A glycine, with no side chain to shield its backbone, sits in a loop between two strands of the target, a predicted GNAT-family acetyltransferase from Micromonospora. A nanobody is modelled against this spot. Every structure and effect on binding here is a computed guess, presumably reasonable but not measured.

Target: MSSEEQALVAEELIDSVERGRFELYRDGELVGWLYYTHLKPNRYALRHTEVESSHQHQGVAGAMVRRVFDEIRAREGTITAICPFVVEFLSRTTTYADLIDARHPGYSDRAAAESAQAKTGG

Starting nanobody: DVQLVESGGGVVQPGGSLRLSCVASGYSISDFVMGWYRQAPGKEREKVAHIPDEEHAFYADSAKGRFTISRDESKNTVYLQMNSLRPEDTAAYYCRAQNFDTLEKYWGQGTLVTVSS

Structure prediction before any mutation:
């Protein structure tokens, strides 16, 4: 059985425009979410990733980010990488490099992204 | 604190219909993923449907084509329209609310649905 068949049984991604975030559901449970700002002409600044505490260490963030990238690609959009997890994810692969906005790429260094997040939390 | 009150359960013949309602108090349902779950005797509780907002409804395979979940934020109520009922739909049906921010889950008391001739 392929991993795609397993994912189809359990997993749904929703774009919650009103909350400004993508939301990942597994078996009816909200398990992760990724906050964004949608900027013209069609750029998604990916700001913050959260995973429900009991689902941590189960690959939720990675699965969600891949689905979000696939969705943004389908919308013919681009990404500004702000969230430290997204920055780290992009550092590990070239599969989604074409989505990174040429004018507003965001961070390429996870430590810089983490430092920026700490300042906005204060 | 969120309180959920279900209604609309009862006894119905196979092929019949029931409409379940769940009225929320304490908080607006706009803050929650609302859903319906059921538990038959001797079985584990299972998802029937969930509805993050008025535009996105999701169903378990056993419910697709027969059940419709909906929400009305102005009445702070979520509904489950159950059509073409079968004996295997016999269960206690529970409304559930999951907060979008805290992820806390709140359950109603349940309403019993019995499908028998």
């Amino acid at each position: 059985m392929s991993s795609e068949e397993q994912a189809l049984v359990a997993e749904e991604l929703i774009d919650s425009v009103e909350r400004g975030r993508f939301e990942l559901y597994r078996d009816g449970e909200l398990v992760g979410w990724l906050y964004y700002t949608h900027l013209k002409p069609n750029r998604y600044a990916l700001r913050h990733t959260e995973v429900e505490s009991s689902h941590q260490h189960q690959g939720v963030a990675g699965a969600m980010v891949r689905r979000v990238f696939d969705e943004i690609r389908a919308r013919e959009g681009t990404i500004t990488a702000i969230c430290p997890f997204v920055v780290e994810f992009l550092s590990r692969t070239t599969t989604y490099a074409d989505l990174i906005d040429a004018r507003h790429p965001g961070y390429s260094d996870r430590a810089a992204a983490e430092s920026a997040q700490a300042k906005t939390g204060g | 604190d969120v309180q959920l009150v279900e209604s609309g359960g009862g006894v119905v013949q196979p092929g019949g219909s029931l409409r379940l309602s769940c009225v929320a108090s304490g908080y607006s349902i706009s803050d929650f993923v609302m859903g319906w779950y059921r538990q038959a005797p001797g079985k584990e509780r299972e998802k029937v449907a969930h509805i993050p907002d008025e535009e996105h409804a999701f169903y378990a395979d056993s419910a697709k084509g027969r059940f419709t979940i909906s929400r009305d934020e102005s009445k702070n109520t979520v509904y489950l329209q159950m059509n073409s009922l079968r004996p295997e739909d016999t269960a206690a049906y529970y409304c559930r609310a999951q907060n979008f921010d805290t992820l806390e889950k709140y359950w109603g008391q349940g309403t019993l649905v019995t499908v028998s001739s």

Numbering runs sequentially along each chain rather than by an antibody scheme. The glycine is target G28, flanked by acidic D27 and E29, with I14, Y25 and L30 offering hydrophobic surface on nearby strands. Residues belong to the binder unless marked as the target's. Each step alters the parent, the best design so far.

## Step 1: positions 50 and 103

H50 in CDR2 rests on target G28, and L103 in CDR3 on target L30, W33 and E52. What follows from shrinking both, with H50T and L103G?

Result: The pair is expected to enhance affinity and is kept. The pose shifts: T50 hydrogen-bonds to the target's G28 backbone as R96 lets go of it, while G103 only grazes the target. Smaller residues may allow better seating, though neither replacement is tested alone.

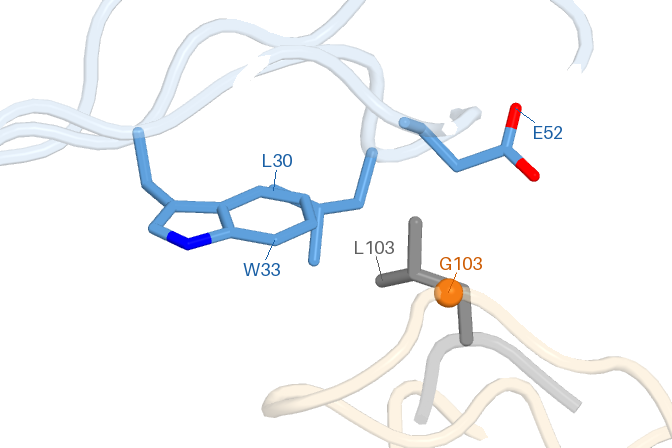
L103G beside target L30, W33 and E52, with the old side chain gray, the new orange and target residues blue. Throughout, dashed lines are the polar contacts of just the one model drawn; the description keeps to bonds found in a majority of the models.

## Step 2: positions 58 and 100

F58 in CDR2 touches target E12, I14, Y25 and G28. F100 in CDR3 touches target R19, E23 and L30, and its backbone hydrogen-bonds to target R21. Is there room for hydroxyls, through F58Y and F100Y?

Result: The modelled interaction gets much weaker, with no reliable pose. Either hydroxyl might be crowded or buried without a partner.

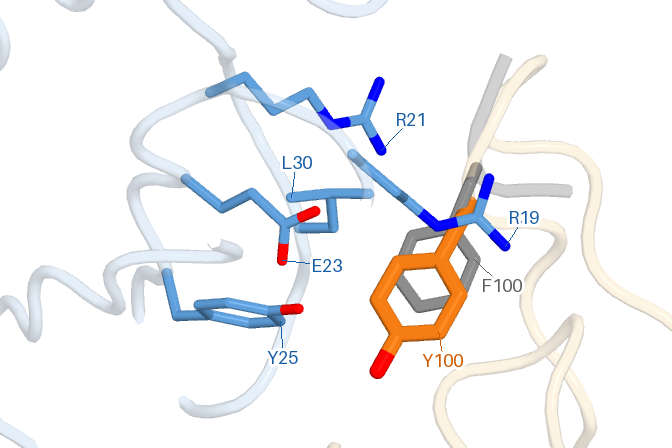
F100Y with target R19, R21, E23, Y25 and L30.

## Step 3: position 99

N99 in CDR3 only brushes target L30. What does the bulky N99W do?

Result: This is a better predicted binder and becomes the parent. T50 now also presses against target G28, but W99 makes no lasting contact, so any benefit is probably indirect.

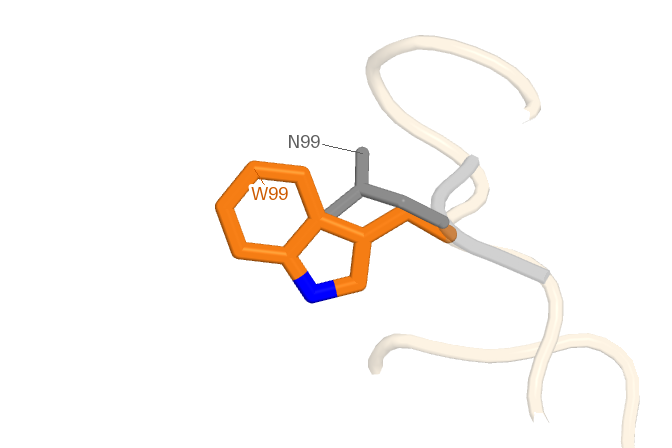
N99W, with no target residue close enough to draw.

## Step 4: positions 96 and 103

In CDR3, R96 forms a salt bridge with target E29, and G103 skims target W33 and E52. How do R96G and G103D fare?

Result: They are predicted to be severely damaging, leaving the placement uncertain. Removing a positive charge and adding a negative one plausibly suits this acidic surface poorly.

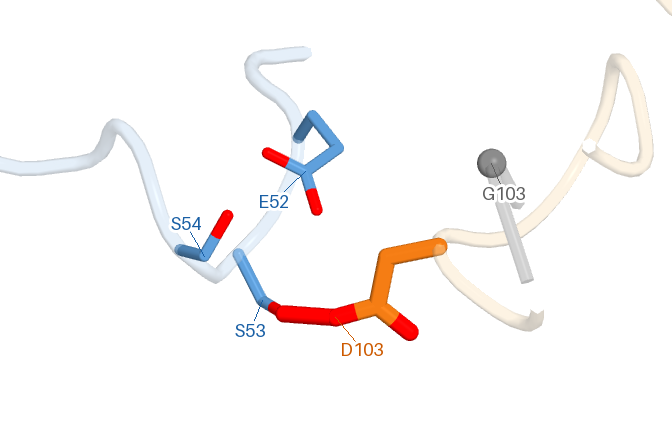
G103D near target E52, S53 and S54.

## Step 5: position 56

H56 in CDR2 lies against target I14. Can a carboxylate serve instead, through H56E?

Result: Predicted affinity falls sharply, and no dependable pose emerges. The ring's fit against target I14 probably matters, and nearby target E12 may also repel glutamate.

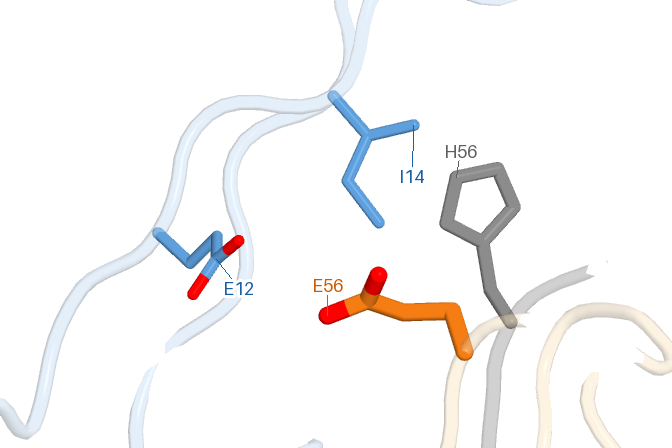
H56E beside target E12 and I14.

## Step 6: positions 50 and 57

T50 touches target G28 and hydrogen-bonds to its backbone, while A57 in CDR2 has no steady partner. What about T50H with A57M?

Result: The variant is far inferior by the score and has no trustworthy pose. Losing threonine's hydrogen bond is a possible cause, though methionine could contribute.

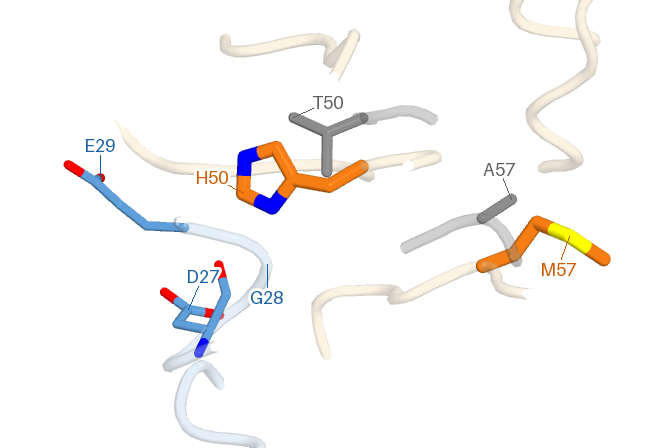
T50H and A57M with target D27, G28 and E29.

## Step 7: positions 52 and 58

P52 in CDR2 meets target Y25, and F58 spans target E12, I14, Y25 and G28. What happens with the branched side chains of P52I and F58V?

Result: The pair is predicted to be advantageous and carries forward. I52 reaches target I14 as well as Y25, and V58 sits on target D27 and G28. Better hydrophobic packing may outweigh the loss of a hydrogen bond from Y37 to target E29.

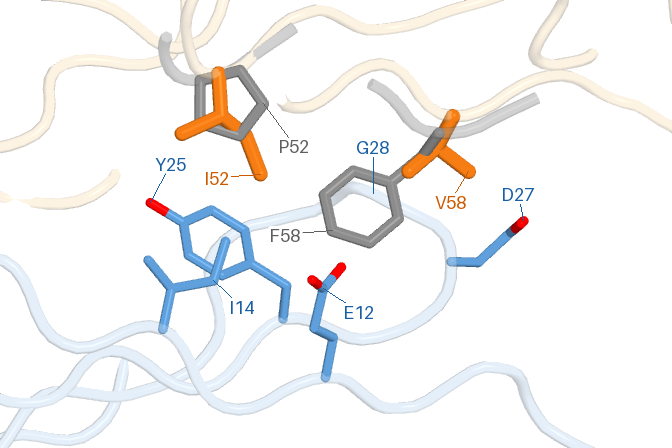
F58V and P52I with target E12, I14, Y25, D27 and G28.

## Step 8: positions 102 and 103

T102 and G103 in CDR3 lie just at the edge of target W33 and E52. What if both grow, through T102K and G103A?

Result: They are expected to reduce affinity greatly, and the model cannot place the binder confidently. The loop may need glycine's flexibility, or lysine may not fit.

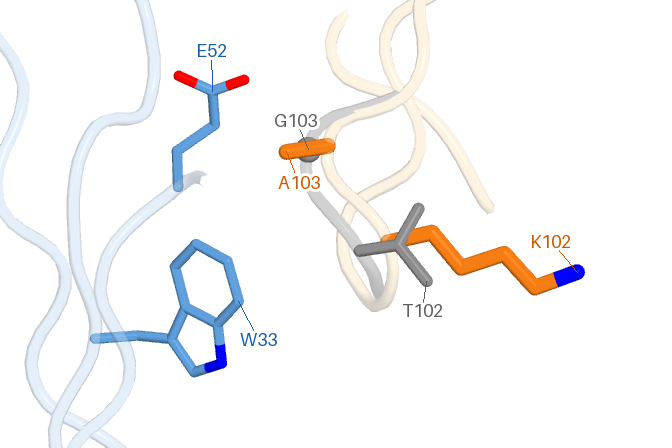
T102K and G103A near target W33 and E52.

## Step 9: positions 50 and 56

T50 hydrogen-bonds to the target's G28 backbone, and H56 leans on target I14. Can T50Q and H56I fill these roles?

Result: This is a much poorer predicted binder, without a credible pose. Glutamine can hydrogen-bond and isoleucine can pack, so shape may be the problem at either position.

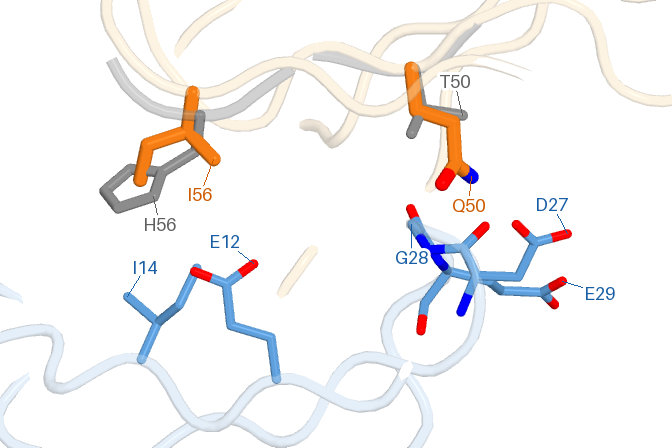
T50Q and H56I laid onto the parent's pose, with target E12, I14, D27, G28 and E29.

## Step 10: positions 54 and 58

E54 in CDR2 has no regular target contact, and V58 touches target D27 and G28. What do E54D and V58F change?

Result: They are predicted to be tolerated, with no clear gain, so the parent stays. F58 meets target E12 and G28, while K105 loses a salt bridge to target E52; these changes may offset each other.

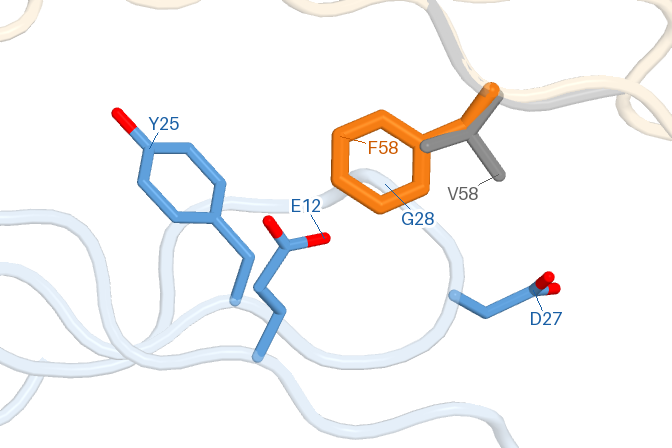
V58F with target E12, Y25, D27 and G28.

## Step 11: position 57

A57 makes no consistent contact with the target. Does A57L matter?

Result: The modelled interaction gets stronger, and leucine is retained. L57 finds no steady partner either, so the contacts leave this unexplained.

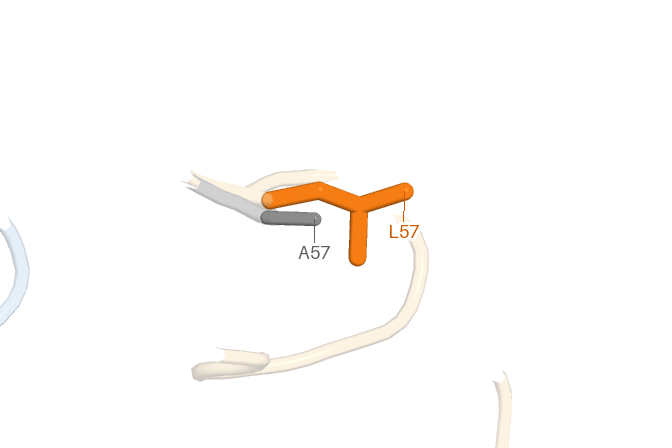
A57L, with no target residue near enough to show.

## Step 12: positions 99 and 100

W99 grazes target L30, while F100 lies against target R19 and hydrogen-bonds through its backbone to target R21. How do W99Y and F100D compare?

Result: A steep drop in affinity is predicted, with no settled pose. Aspartate could pair with arginine, but the ring's packing may be worth more; W99Y may share the blame.

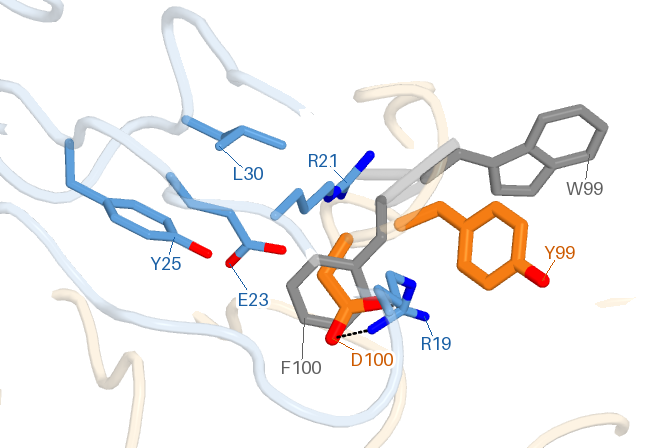
F100D and W99Y with target R19, R21, E23, Y25 and L30.

## Step 13: positions 58 and 104

V58 now touches only target G28, and E104 in CDR3 has no stable contact. What comes of V58F with E104K?

Result: Superior by the score, this variant becomes the parent. F58 covers target D27 and G28, though framework K47 loses its salt bridge to target D27. K104 has no steady partner, but the charge reversal may suit the acidic target. Step 10, where V58F brought no clear gain, hints at this without proving it.

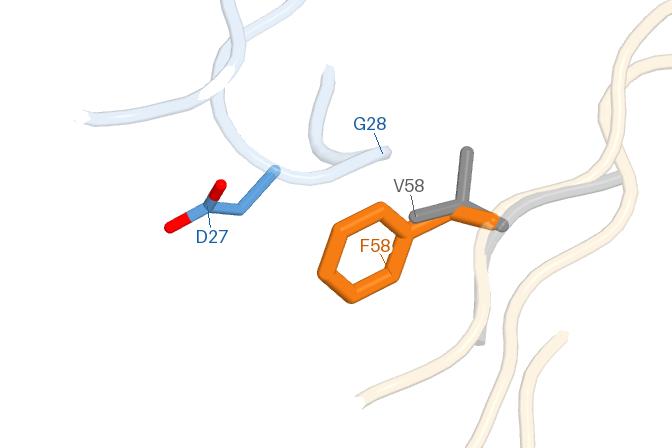
V58F beside target D27 and G28.

## Step 14: positions 52 and 58

I52 contacts target I14 and Y25, and F58 covers target D27 and G28. What is the effect of I52L and F58N?

Result: The pair is expected to reduce affinity substantially. L52 keeps only target Y25 and N58 only target G28, while K47 switches its salt bridge from target E29 to D27. Thinner packing is a likely cause.

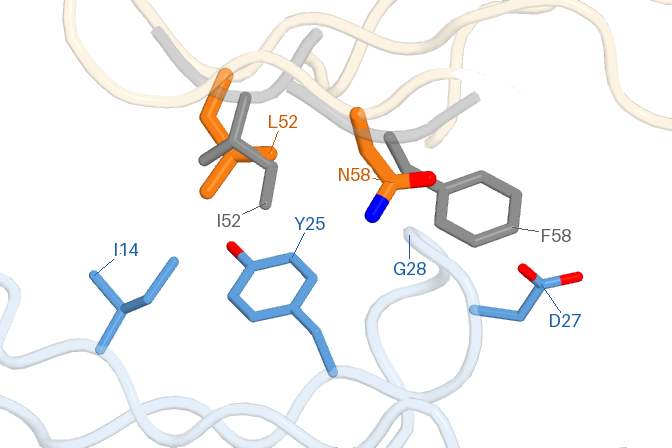
F58N and I52L with target I14, Y25, D27 and G28.

## Step 15: positions 56 and 58

H56 rests on target I14, and F58 on target D27 and G28. What if H56K and F58I replace both rings?

Result: The modelled interaction gets far weaker. K56 still touches target I14, but I58 moves to target E12 and Y25. K47 and R96 both lose their salt bridges to target E29, which may account for the decline.

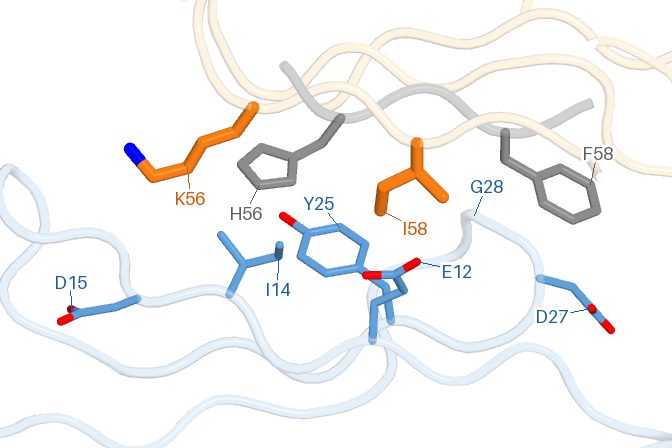
F58I and H56K with target E12, I14, Y25, D27 and G28.

## Step 16: positions 58 and 98

Q98 in CDR3 touches target L30 and hydrogen-bonds to its backbone, while F58 lies over target D27 and G28. Where do F58L and Q98Y lead?

Result: The prediction is heavily damaging, and no pose can be trusted. Tyrosine probably cannot reproduce glutamine's backbone bond, although F58L may also cost something.

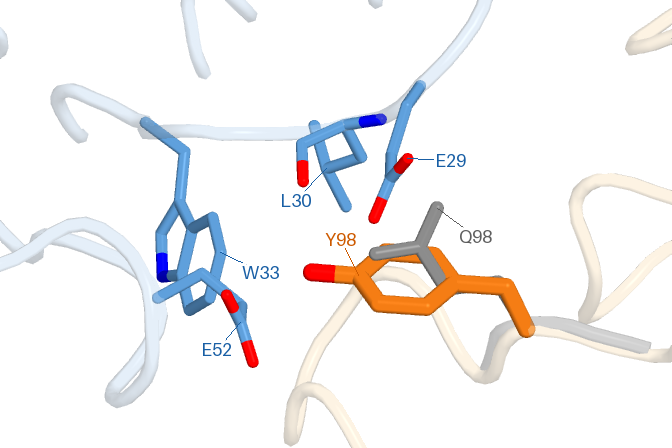
Q98Y laid onto the parent's pose, with target E29, L30, W33 and E52.

## Step 17: position 50

T50 both contacts target G28 and bonds to its backbone. What does a long, positive side chain do, in T50K?

Result: Expected affinity is about unchanged, and the parent stands. K50 gives up the hydrogen bond but forms a salt bridge with target E29, which K47 loses. K105 gains bonds to target E52 and S54. The trade appears even.

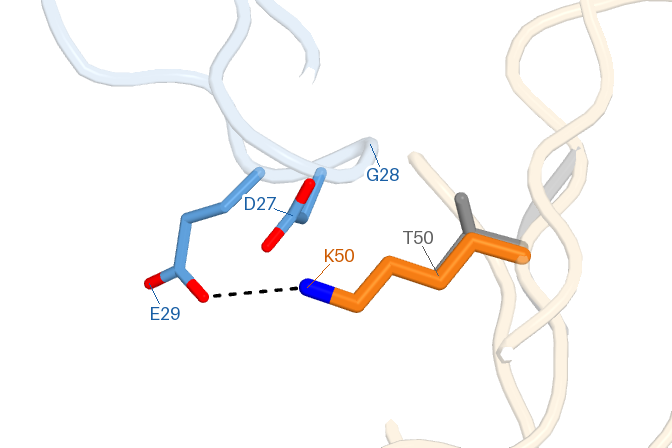
T50K with target D27, G28 and E29.

## Step 18: position 50

With T50 still hydrogen-bonded to target G28, what does T50H do alone?

Result: It gives a far poorer predicted binder. H50 touches target G28 but has neither threonine's hydrogen bond nor lysine's salt bridge, suggesting that this position needs a polar partner. This also supports a role for H50T in step 1.

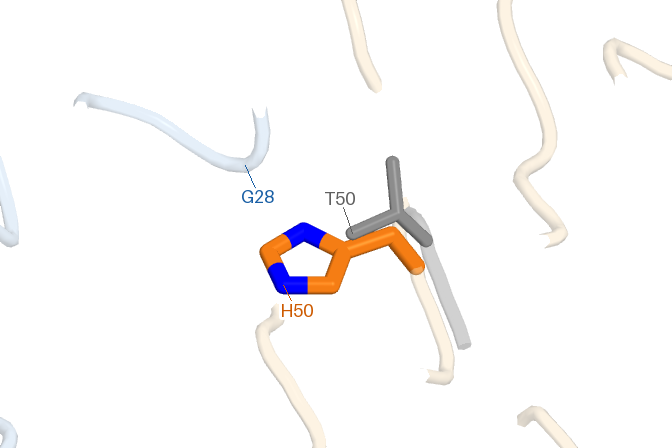
T50H beside target G28.

## What the target wants

The best design comes from step 13 and carries H50T, P52I, N99W, A57L, L103G and E104K. It is a far better predicted binder than the start, with a confidently modelled interface.

Final nanobody: DVQLVESGGGVVQPGGSLRLSCVASGYSISDFVMGWYRQAPGKEREKVATIIDEEHLFYADSAKGRFTISRDESKNTVYLQMNSLRPEDTAAYYCRAQWFDTGKKYWGQGTLVTVSS

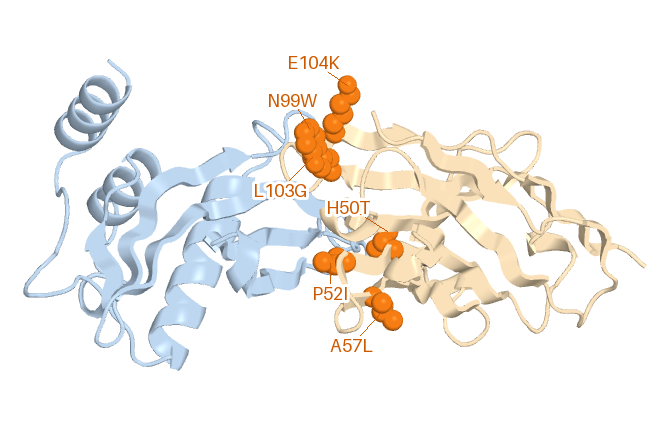
The final complex, with the target pale blue, the binder pale orange and side chains that differ from the start as orange spheres.

The predictions favor a binder that hydrogen-bonds to exposed target backbone: K47 to D27, T50 to G28 and Q98 to L30. Positive side chains at 47, 96 and 105 pair with target E29. Around this polar centre, I52 covers target I14 and Y25, H56 leans on target I14, and F100 lies against target R19. Position 58 accepts phenylalanine or valine over the target's loop, and position 50 also accepts lysine. W99, L57, G103 and K104 belong to favored designs despite little direct contact.

The predictions argue most directly against histidine at 50 and glutamate at 56. On the less certain evidence of paired replacements, they also discourage acids at 100 or 103, side chains larger than glycine at 103, and giving up R96, Q98 or F100.